# Side-chain changes in a minibinder against glutathione-dependent formaldehyde-activating enzyme

The surface that this binder covers on the bacterial glutathione-dependent formaldehyde-activating enzyme is built from short stretches of strand, neighbouring loops and the edge of a helix. It mixes nonpolar side chains with several acidic ones, and the 73-residue binder lays two helices across it.

Target sequence: MDTVNRTLTGRCHCGAIGYTMPADVVHNCLCHCSDCRRHAGAPMVAWAMVPAEAVSIRGEPATYVSSEHGRRLFCRDCGTGLFYRNEHMLPGMLDIQTGTLDDPGALPPTAHIQTAEEVAWMEDAHALPRFTRYPAP

Starting design: QQSLSEELERNLRRAKRQYRKLKKKLKKNHHDGDGGDEDKEKLEFYRYLFRQMKRLLKRNRRRDHQDDDDDQQ

Modelled complex:
């Protein structure tokens, strides 16, 4: 409600790729599928989906053809994964890795998806000890 | 550049075309269990997606209507 009209910004680690997106998104989720995990090198990935034409991209992302219709866009200079497109399943839509937002707290996920492929220990990851920095030796 | 509502409407129409193709495919192939399960999951995803896109459209249309009312003052 309070975020409907604002524009969010993000970038790859090195800054060669930047983007703007609307804060009012179609869906916002944590994906646990093995394809996302392997491509990001992470146990899950946060995605927000918006119409592709509502996104402004600076720079030239590289494209990895991940399946017949799947396209994963990343920075060739620093490796940051940024976007996902699938014109067969998701025509005209762009998924954005919200961990790359300048303020990732702006879009808290509202669902977990693809939990059939969730790494089992992720269910209890919240119960692990928490250290503000590093644990004491 | 088109408004978010116009983009959502276009994308909803495009997604509905894919949904109709998939629904027609399932009607012809009701004995293909493994292929059928994946296609059924895609149909459920499209129904979820349509609901989310419609919800967002309603929210944006109400705001557009409110802005028009404010301009008449």
């Amino acid at each position: 409600m309070d975020t409907v009209n604002r524009t969010l910004t993000g970038r790859c680690h090195c800054g060669a790729i930047g983007y703007t997106m609307p804060a009012d998104v179609v869906h916002n989720c944590l994906c646990h599928c093995s394809d996302c995990r392997r491509h990001a090198g992470a146990p899950m990935v946060a995605w927000a989906m918006v119409p592709a034409e509502a996104v402004s991209i600076r720079g030239e992302p590289a494209t990895y053809v991940s399946s017949e219709h799947g396209r994963r866009l990343f920075c060739r200079d620093c490796g940051t994964g940024l976007f996902y497109r699938n014109e067969h399943m998701l025509p005209g839509m762009l998924d954005i890795q919200t961990g790359t937002l300048d303020d990732p707290g702006a879009l808290p996920p509202t669902a977990h998806i693809q939990t059939a492929e969730e790494v089992a220990w992720m269910e209890d990851a919240h119960a692990l000890p928490r250290f503000t920095r590093y644990p004491a030796p | 550049q088109q408004s978010l509502s116009e983009e959502l409407e276009r994308n909803l129409r495009r997604a509905k075309r894919q949904y109709r193709k998939l629904k027609k495919k399932l009607k012809k192939n009701h004995h293909d269990g493994d292929g059928g399960d994946e296609d059924k999951e895609k149909l459920e995803f499209y129904r979820y997606l349509f609901r989310q896109m419609k919800r967002l459209l309603k929210r944006n249309r109400r705001r557009d209507h409110q802005d028009d009312d404010d301009d008449q003052q």

At the outset, binder helix 1 runs past target P51 and E53 towards P91, while helix 2 covers target D24, V26, H27, M89 and L90. All structures and binding outcomes here are computed, and none has been tested by experiment. Each trial is compared with the working design, the best one up to that point.

## Trial 1: E7L

With E7L, the binder is predicted to bind the target far more readily. In helix 1, E7 lies against target P51 and E53, placing two negative charges close together. Leucine keeps both contacts and adds target A54, while binder L4 reaches target P22. Relief of repulsion and better nonpolar packing probably both contribute. The mutation enters the working design.

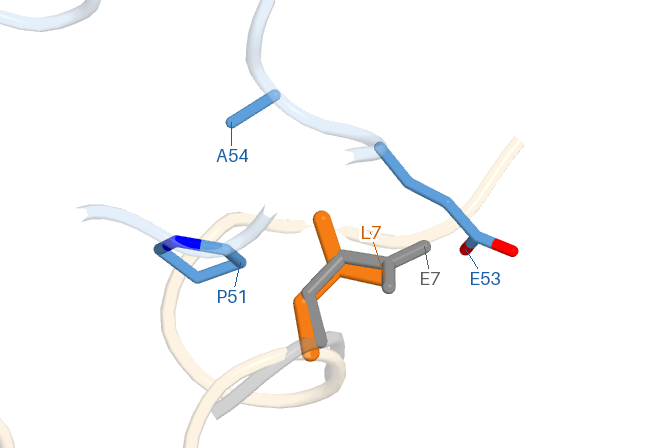
E7L beside target P51, E53 and A54, with the old side chain in gray, the new one in orange and target residues in blue. Here and below, any dashes link polar atoms that lie close in one sampled model; some don't hold up in repeat predictions, and the text doesn't count them.

## Trial 2: R10L/L56F

Predicted binding, given R10L/L56F, drops. Leucine at position 10 gives up the salt bridge to target E53, while F56 in helix 2 keeps target D24, V25 and V26 and adds P51. Helix 1 gains contacts around target P91, but binder L7 loses P51 and A54, and L4 loses P22. Either mutation could be responsible, and neither is kept.

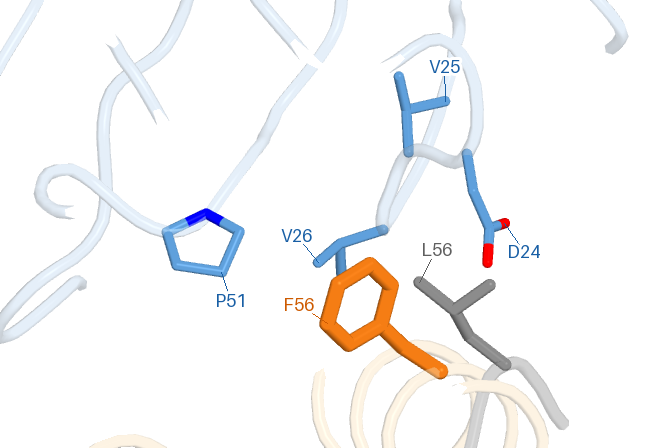
L56F with target D24, V25, V26 and P51.

## Trial 3: L49G

Consider next L49G, which hurts modelled binding. L49 in helix 2 rests on target M49, a contact that glycine cannot supply. The hydrogen bond from binder Y46 also moves from the backbone of target M89 to that of H88. Lost packing and glycine's low helix propensity are both plausible causes, and leucine stays.

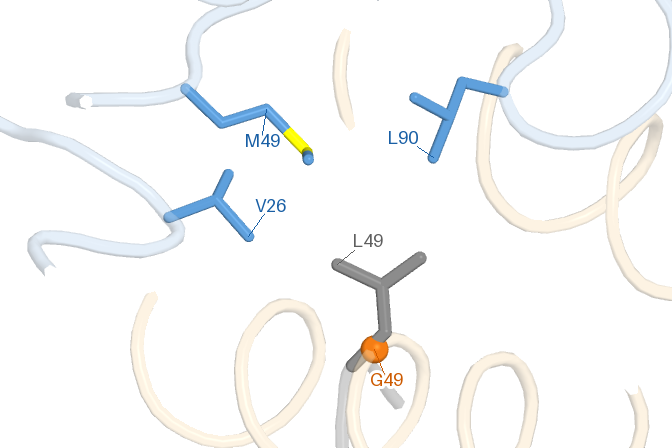
L49G with target V26, M49 and L90.

## Trial 4: R14Y

On the computed evidence, R14Y is a loss for binding. R14 in helix 1 lies on target P91 and, in the working design, forms a salt bridge with E87. Tyrosine retains only the proline contact. Binder N11 also loses its hold on target G92, and Q18 leaves H88, suggesting a poorer fit along this loop. The mutation is discarded.

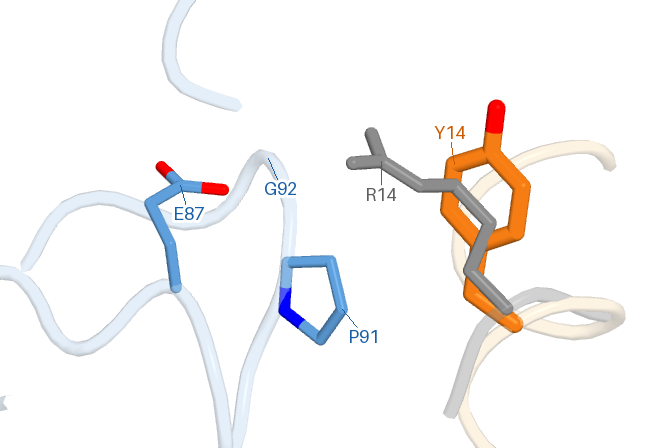
R14Y with target E87, P91 and G92.

## Trial 5: R14I

Carrying R14I, the binder is expected to bind less readily. Isoleucine, like tyrosine, keeps target P91 while the contacts with E87, G92 and H88 disappear. The shared pattern suggests that a bulky, uncharged side chain suits this spot less well than flexible arginine, which remains.

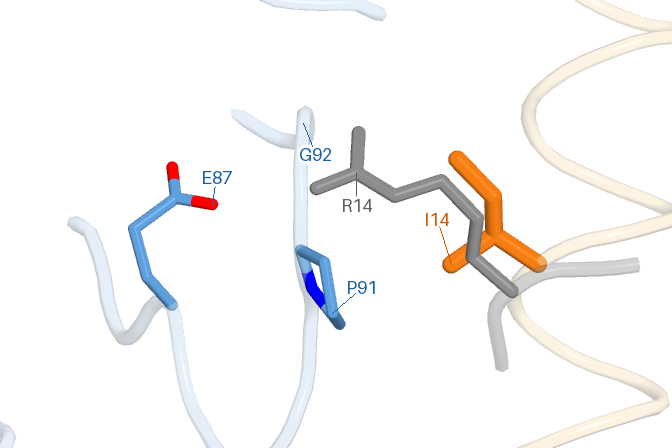
R14I with target E87, P91 and G92.

## Trial 6: N11Y

With N11Y, computed binding falls. The small amide of N11 in helix 1 donates a hydrogen bond to the backbone of target G92 and touches both G92 and M93. Tyrosine contacts only M93, and binder R14 and Q18 lose target E87 and H88, respectively. The ring may be too large to sit so close to the loop, and it is not adopted.

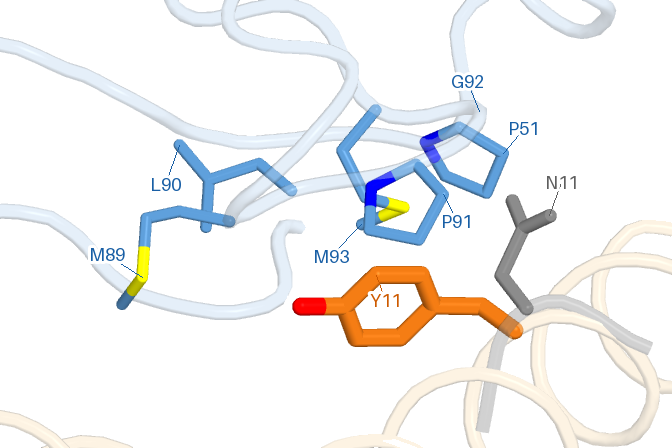
N11Y with target P51 and the M89 to M93 segment.

## Trial 7: L7F

The next mutation, L7F, weakens predicted binding. Phenylalanine touches the same target residues as leucine, namely P51, E53 and A54, and the only contact lost is between binder Q18 and target H88. The contacts do not readily explain the result. Leucine is retained.

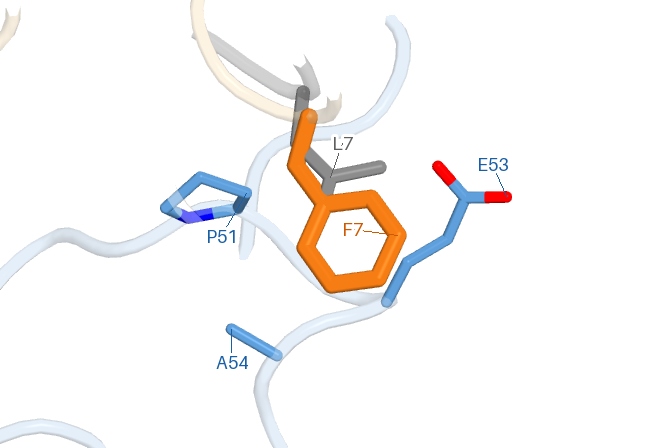
L7F with target P51, E53 and A54.

## Trial 8: L56I

As modelled, L56I makes little difference to binding. Isoleucine keeps target D24 and V26 but lets go of V25. Elsewhere in helix 2, F45 moves from target L90 to H27, L49 picks up L90, and R63 loses a salt bridge to D24. Either aliphatic shape appears adequate, and the working design is unchanged.

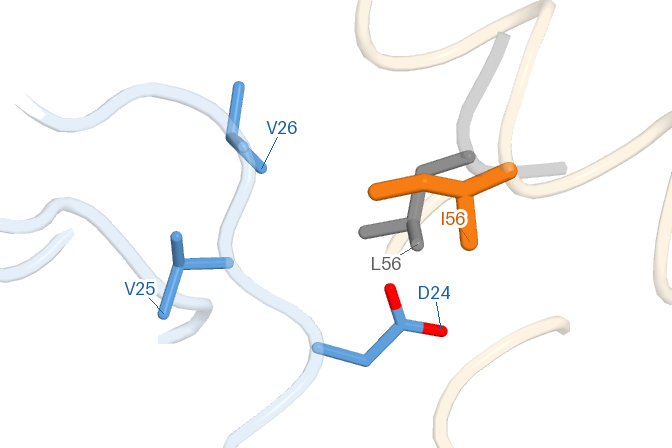
L56I with target D24, V25 and V26.

## Trial 9: Q2A/R59S

Bearing Q2A/R59S, the binder is predicted to bind much as before. Q2, in the N-terminal loop, only grazes target E53, whereas R59 in helix 2 forms a salt bridge with D24. Neither replacement keeps a stable contact. That bridge seems dispensable, perhaps because water competes for charges at the rim of an interface. The pair is not carried forward.

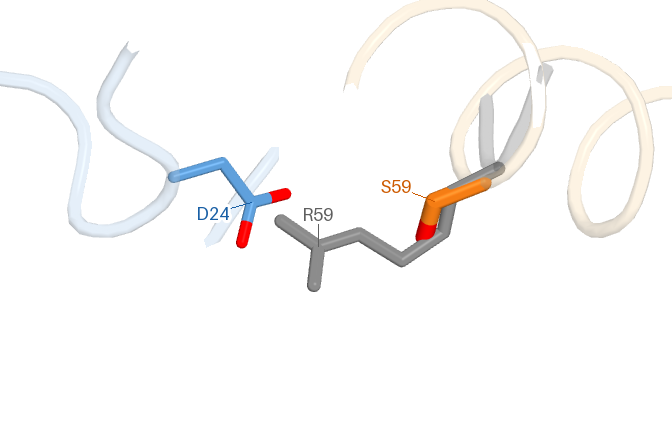
R59S with target D24.

## Trial 10: Y46E/M53L

Modelled binding under Y46E/M53L drops sharply. In helix 2, Y46 lies against target M89 and hydrogen-bonds to its backbone, while M53 spans target V26 and M93. The variant cannot be placed reliably on the target, so its contacts are unknown. Glutamate would put a charge against methionine, and leucine has a shorter reach than M53, but their effects cannot be separated. Both are discarded.

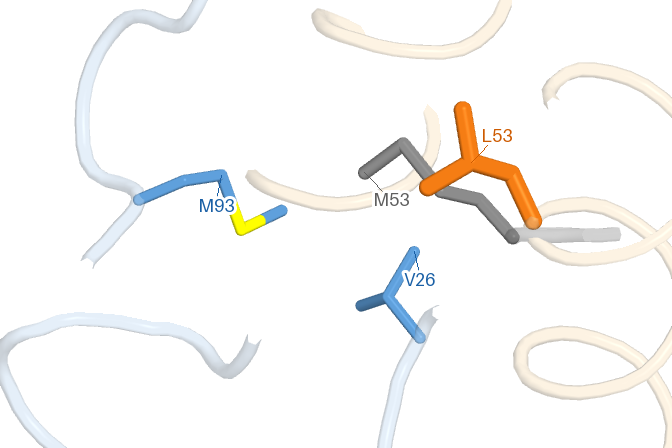
M53L with target V26 and M93.

## Trial 11: L4Y

Turning to L4Y, we find that it helps predicted binding. L4, near the start of helix 1, touches target P22 and P51. Tyrosine keeps both, adds A54 and forms a hydrogen bond with the backbone of D24. A ring that covers prolines and ends in a hydroxyl appears well matched to this site. The gain comes despite the loss of the hydrogen bond from binder N11 to target G92, and Y4 joins the working design.

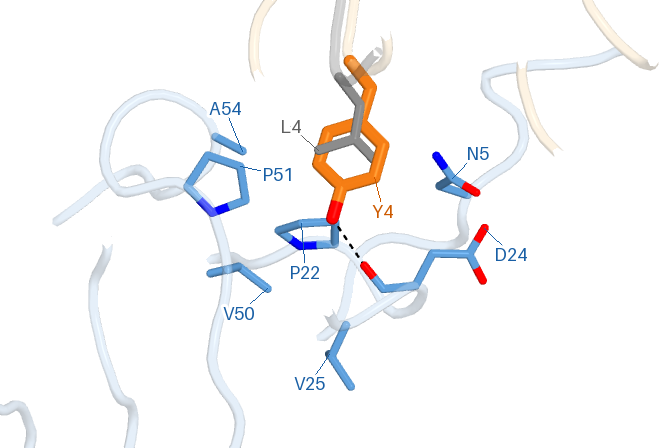
L4Y with target residues including P22, D24, P51 and A54.

## Trial 12: K16Q/R55P

By prediction, K16Q/R55P is roughly neutral for binding. Position 16 in helix 1 has no lasting target contact in either form, and R55 in helix 2 merely brushes target V25. With the pair in place, that contact goes, binder L49 leaves target M49, and Q52 leaves V26. Proline usually disrupts helices, so the tolerance is surprising and unexplained by the contacts. Neither mutation is kept.

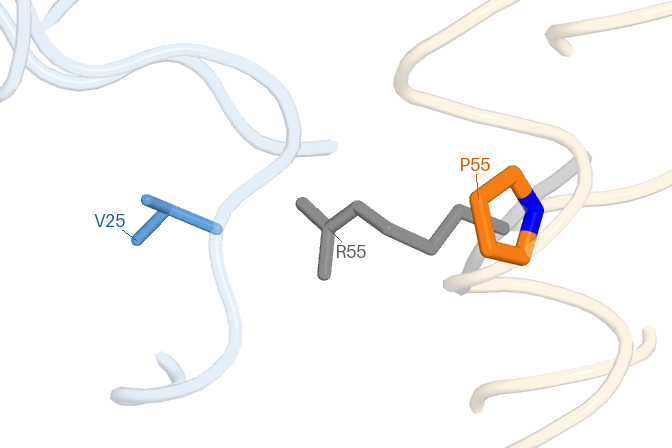
R55P with target V25.

## Trial 13: R10N/R14F

With R10N/R14F, the binder is expected to engage the target less readily. N10 loses the salt bridge to target E53, while F14 touches P91 as arginine does. Binder Y46 and L49 both leave target L90. The result echoes the earlier replacements at positions 10 and 14, but it cannot be assigned to either. Both arginines stay.

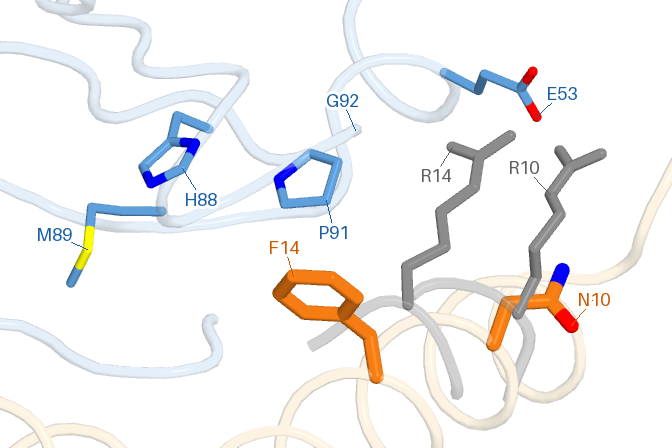
R10N and R14F with target E53, H88, M89, P91 and G92.

## Trial 14: R55K/R63P

Computed binding, given R55K/R63P, stays about level. K55 has no stable contact, and P63 gives up arginine's salt bridge to target D2 and hydrogen bond to N5. Binder Y4 gains packing against target D24. The far end of helix 2 seems to contribute little, and the working design stands.

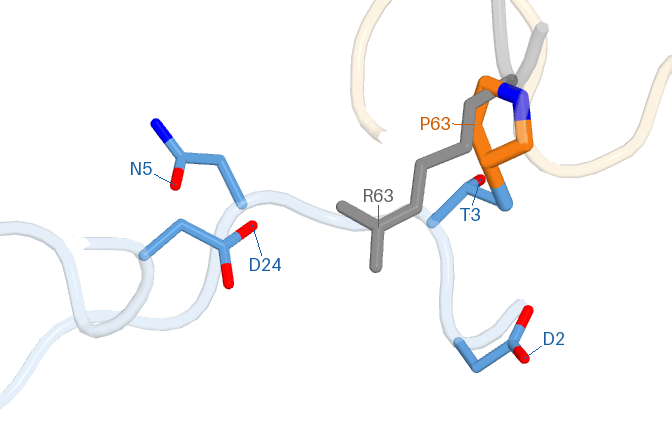
R63P with target D2, T3, N5 and D24.

## Trial 15: Y48R

Consider now Y48R, which leaves predicted binding essentially unchanged. Y48 in helix 2 rests on target H27, whereas arginine finds no steady partner. Binder L49 exchanges target H27, M49 and L90 for V26, and F45 takes up L90. This repacking may offset the lost ring contact. The mutation is not adopted.

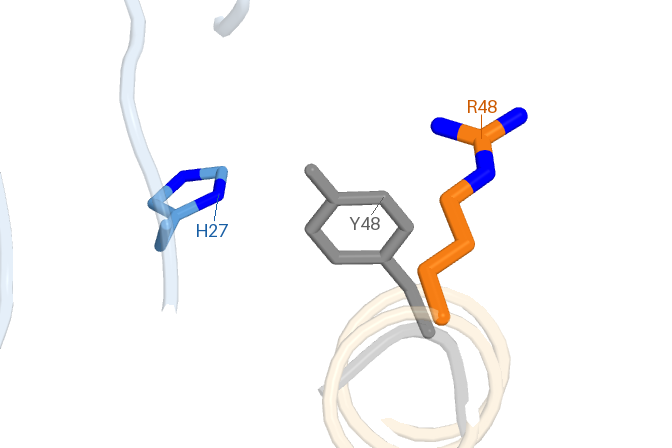
Y48R with target H27.

## Trial 16: A15M/Q52K

In the model, A15M/Q52K is a gain for binding. A15 in helix 1 scarcely reaches target L90, whereas the longer methionine packs against both L90 and M93. K52 in helix 2 touches target V26, as glutamine does. Binder N11 regains its hydrogen bond to target G92, while Y46 and L49 leave L90. Filling nonpolar space is an attractive explanation, but neither mutation is tested alone. Both enter the working design.

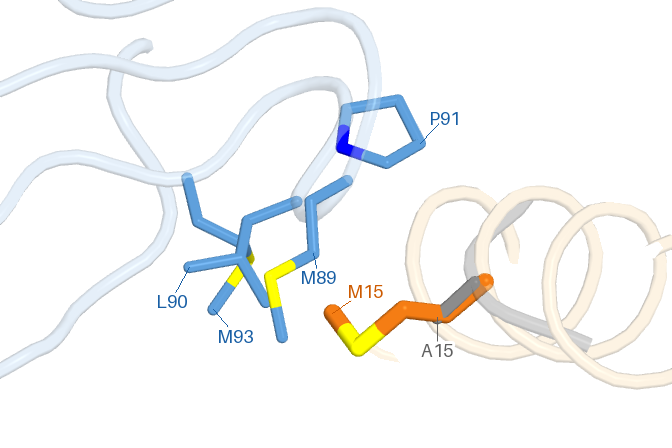
A15M with target M89, L90, P91 and M93.

## Trial 17: R14A/Q18R

Carrying R14A/Q18R, the binder is predicted to bind about as readily as before. A14 keeps target P91 but loses the salt bridge to E87. One helical turn away, R18 retains glutamine's contacts with target H88 and P91 and adds hydrogen bonds to the backbone of E87 and H88. These bonds may compensate, or alanine may simply fit better than the bulkier replacements at position 14. The pair is not kept.

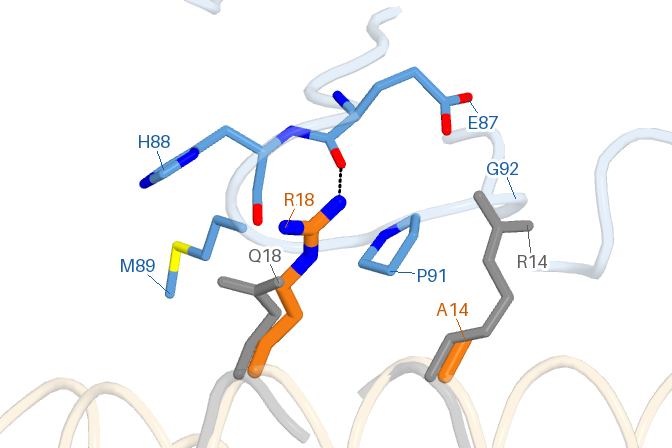
R14A and Q18R with the target loop residues E87, H88, M89, P91 and G92.

## Trial 18: Y4R/L8F

With Y4R/L8F, predicted binding falls steeply. R4 only skims target N5, abandoning tyrosine's packing on P22, D24, P51 and A54 and its backbone hydrogen bond. F8 touches target P51 as leucine does, while binder L7 loses A54 and N11 loses its bond to G92. Removing the tyrosine is a likely cause, although crowding by F8 cannot be excluded. Both mutations are discarded.

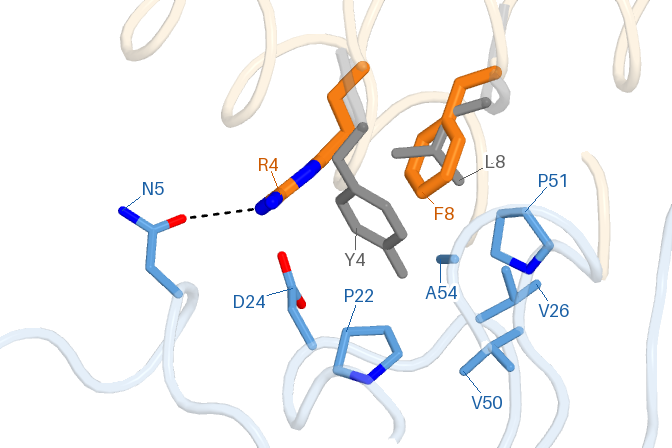
Y4R and L8F with target residues including N5, P22, D24, P51 and A54.

## The final design and what the target favors

The best design combines L4Y, E7L, A15M and Q52K. It is predicted to bind far better than the starting design, and its interface is modelled with confidence.

Final design: QQSYSELLERNLRRMKRQYRKLKKKLKKNHHDGDGGDEDKEKLEFYRYLFRKMKRLLKRNRRRDHQDDDDDQQ

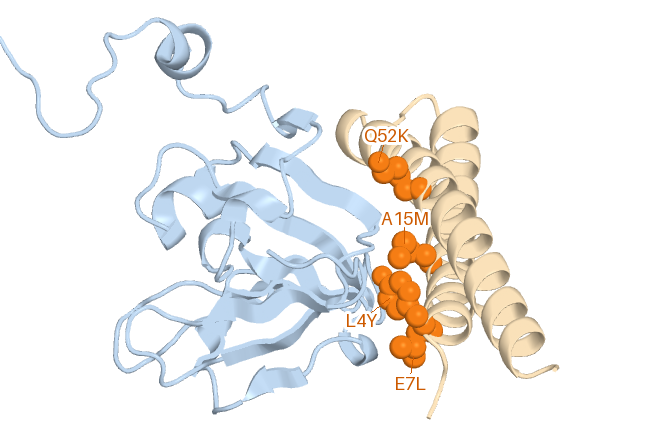
The final complex, with the target in pale blue, the binder in pale orange and side chains that differ from the start as orange spheres.

Around target P22, P51 and A54, the predictions favor tyrosine at binder position 4, for packing and a hydrogen bond to the D24 backbone, and leucine at position 7. An acidic side chain beside target E53 is best avoided, and phenylalanine at position 7 also does worse than leucine.

Along the target segment from E87 to M93, they favor a small polar residue at binder position 11 and arginine over bulky uncharged residues at 14. Methionine at 15, paired with lysine at 52, is also favored. Arginine at 10 suits target E53, although the evidence comes only from double mutations.

In helix 2, the predictions favor leucine over glycine at 49, an aliphatic residue at 56, and keeping Y46 and M53 against target M89, V26 and M93. Positions 48, 55, 59 and 63 are more permissive, so the predicted interface appears to rest more on central packing and backbone hydrogen bonds than on the salt bridges at the end of this helix.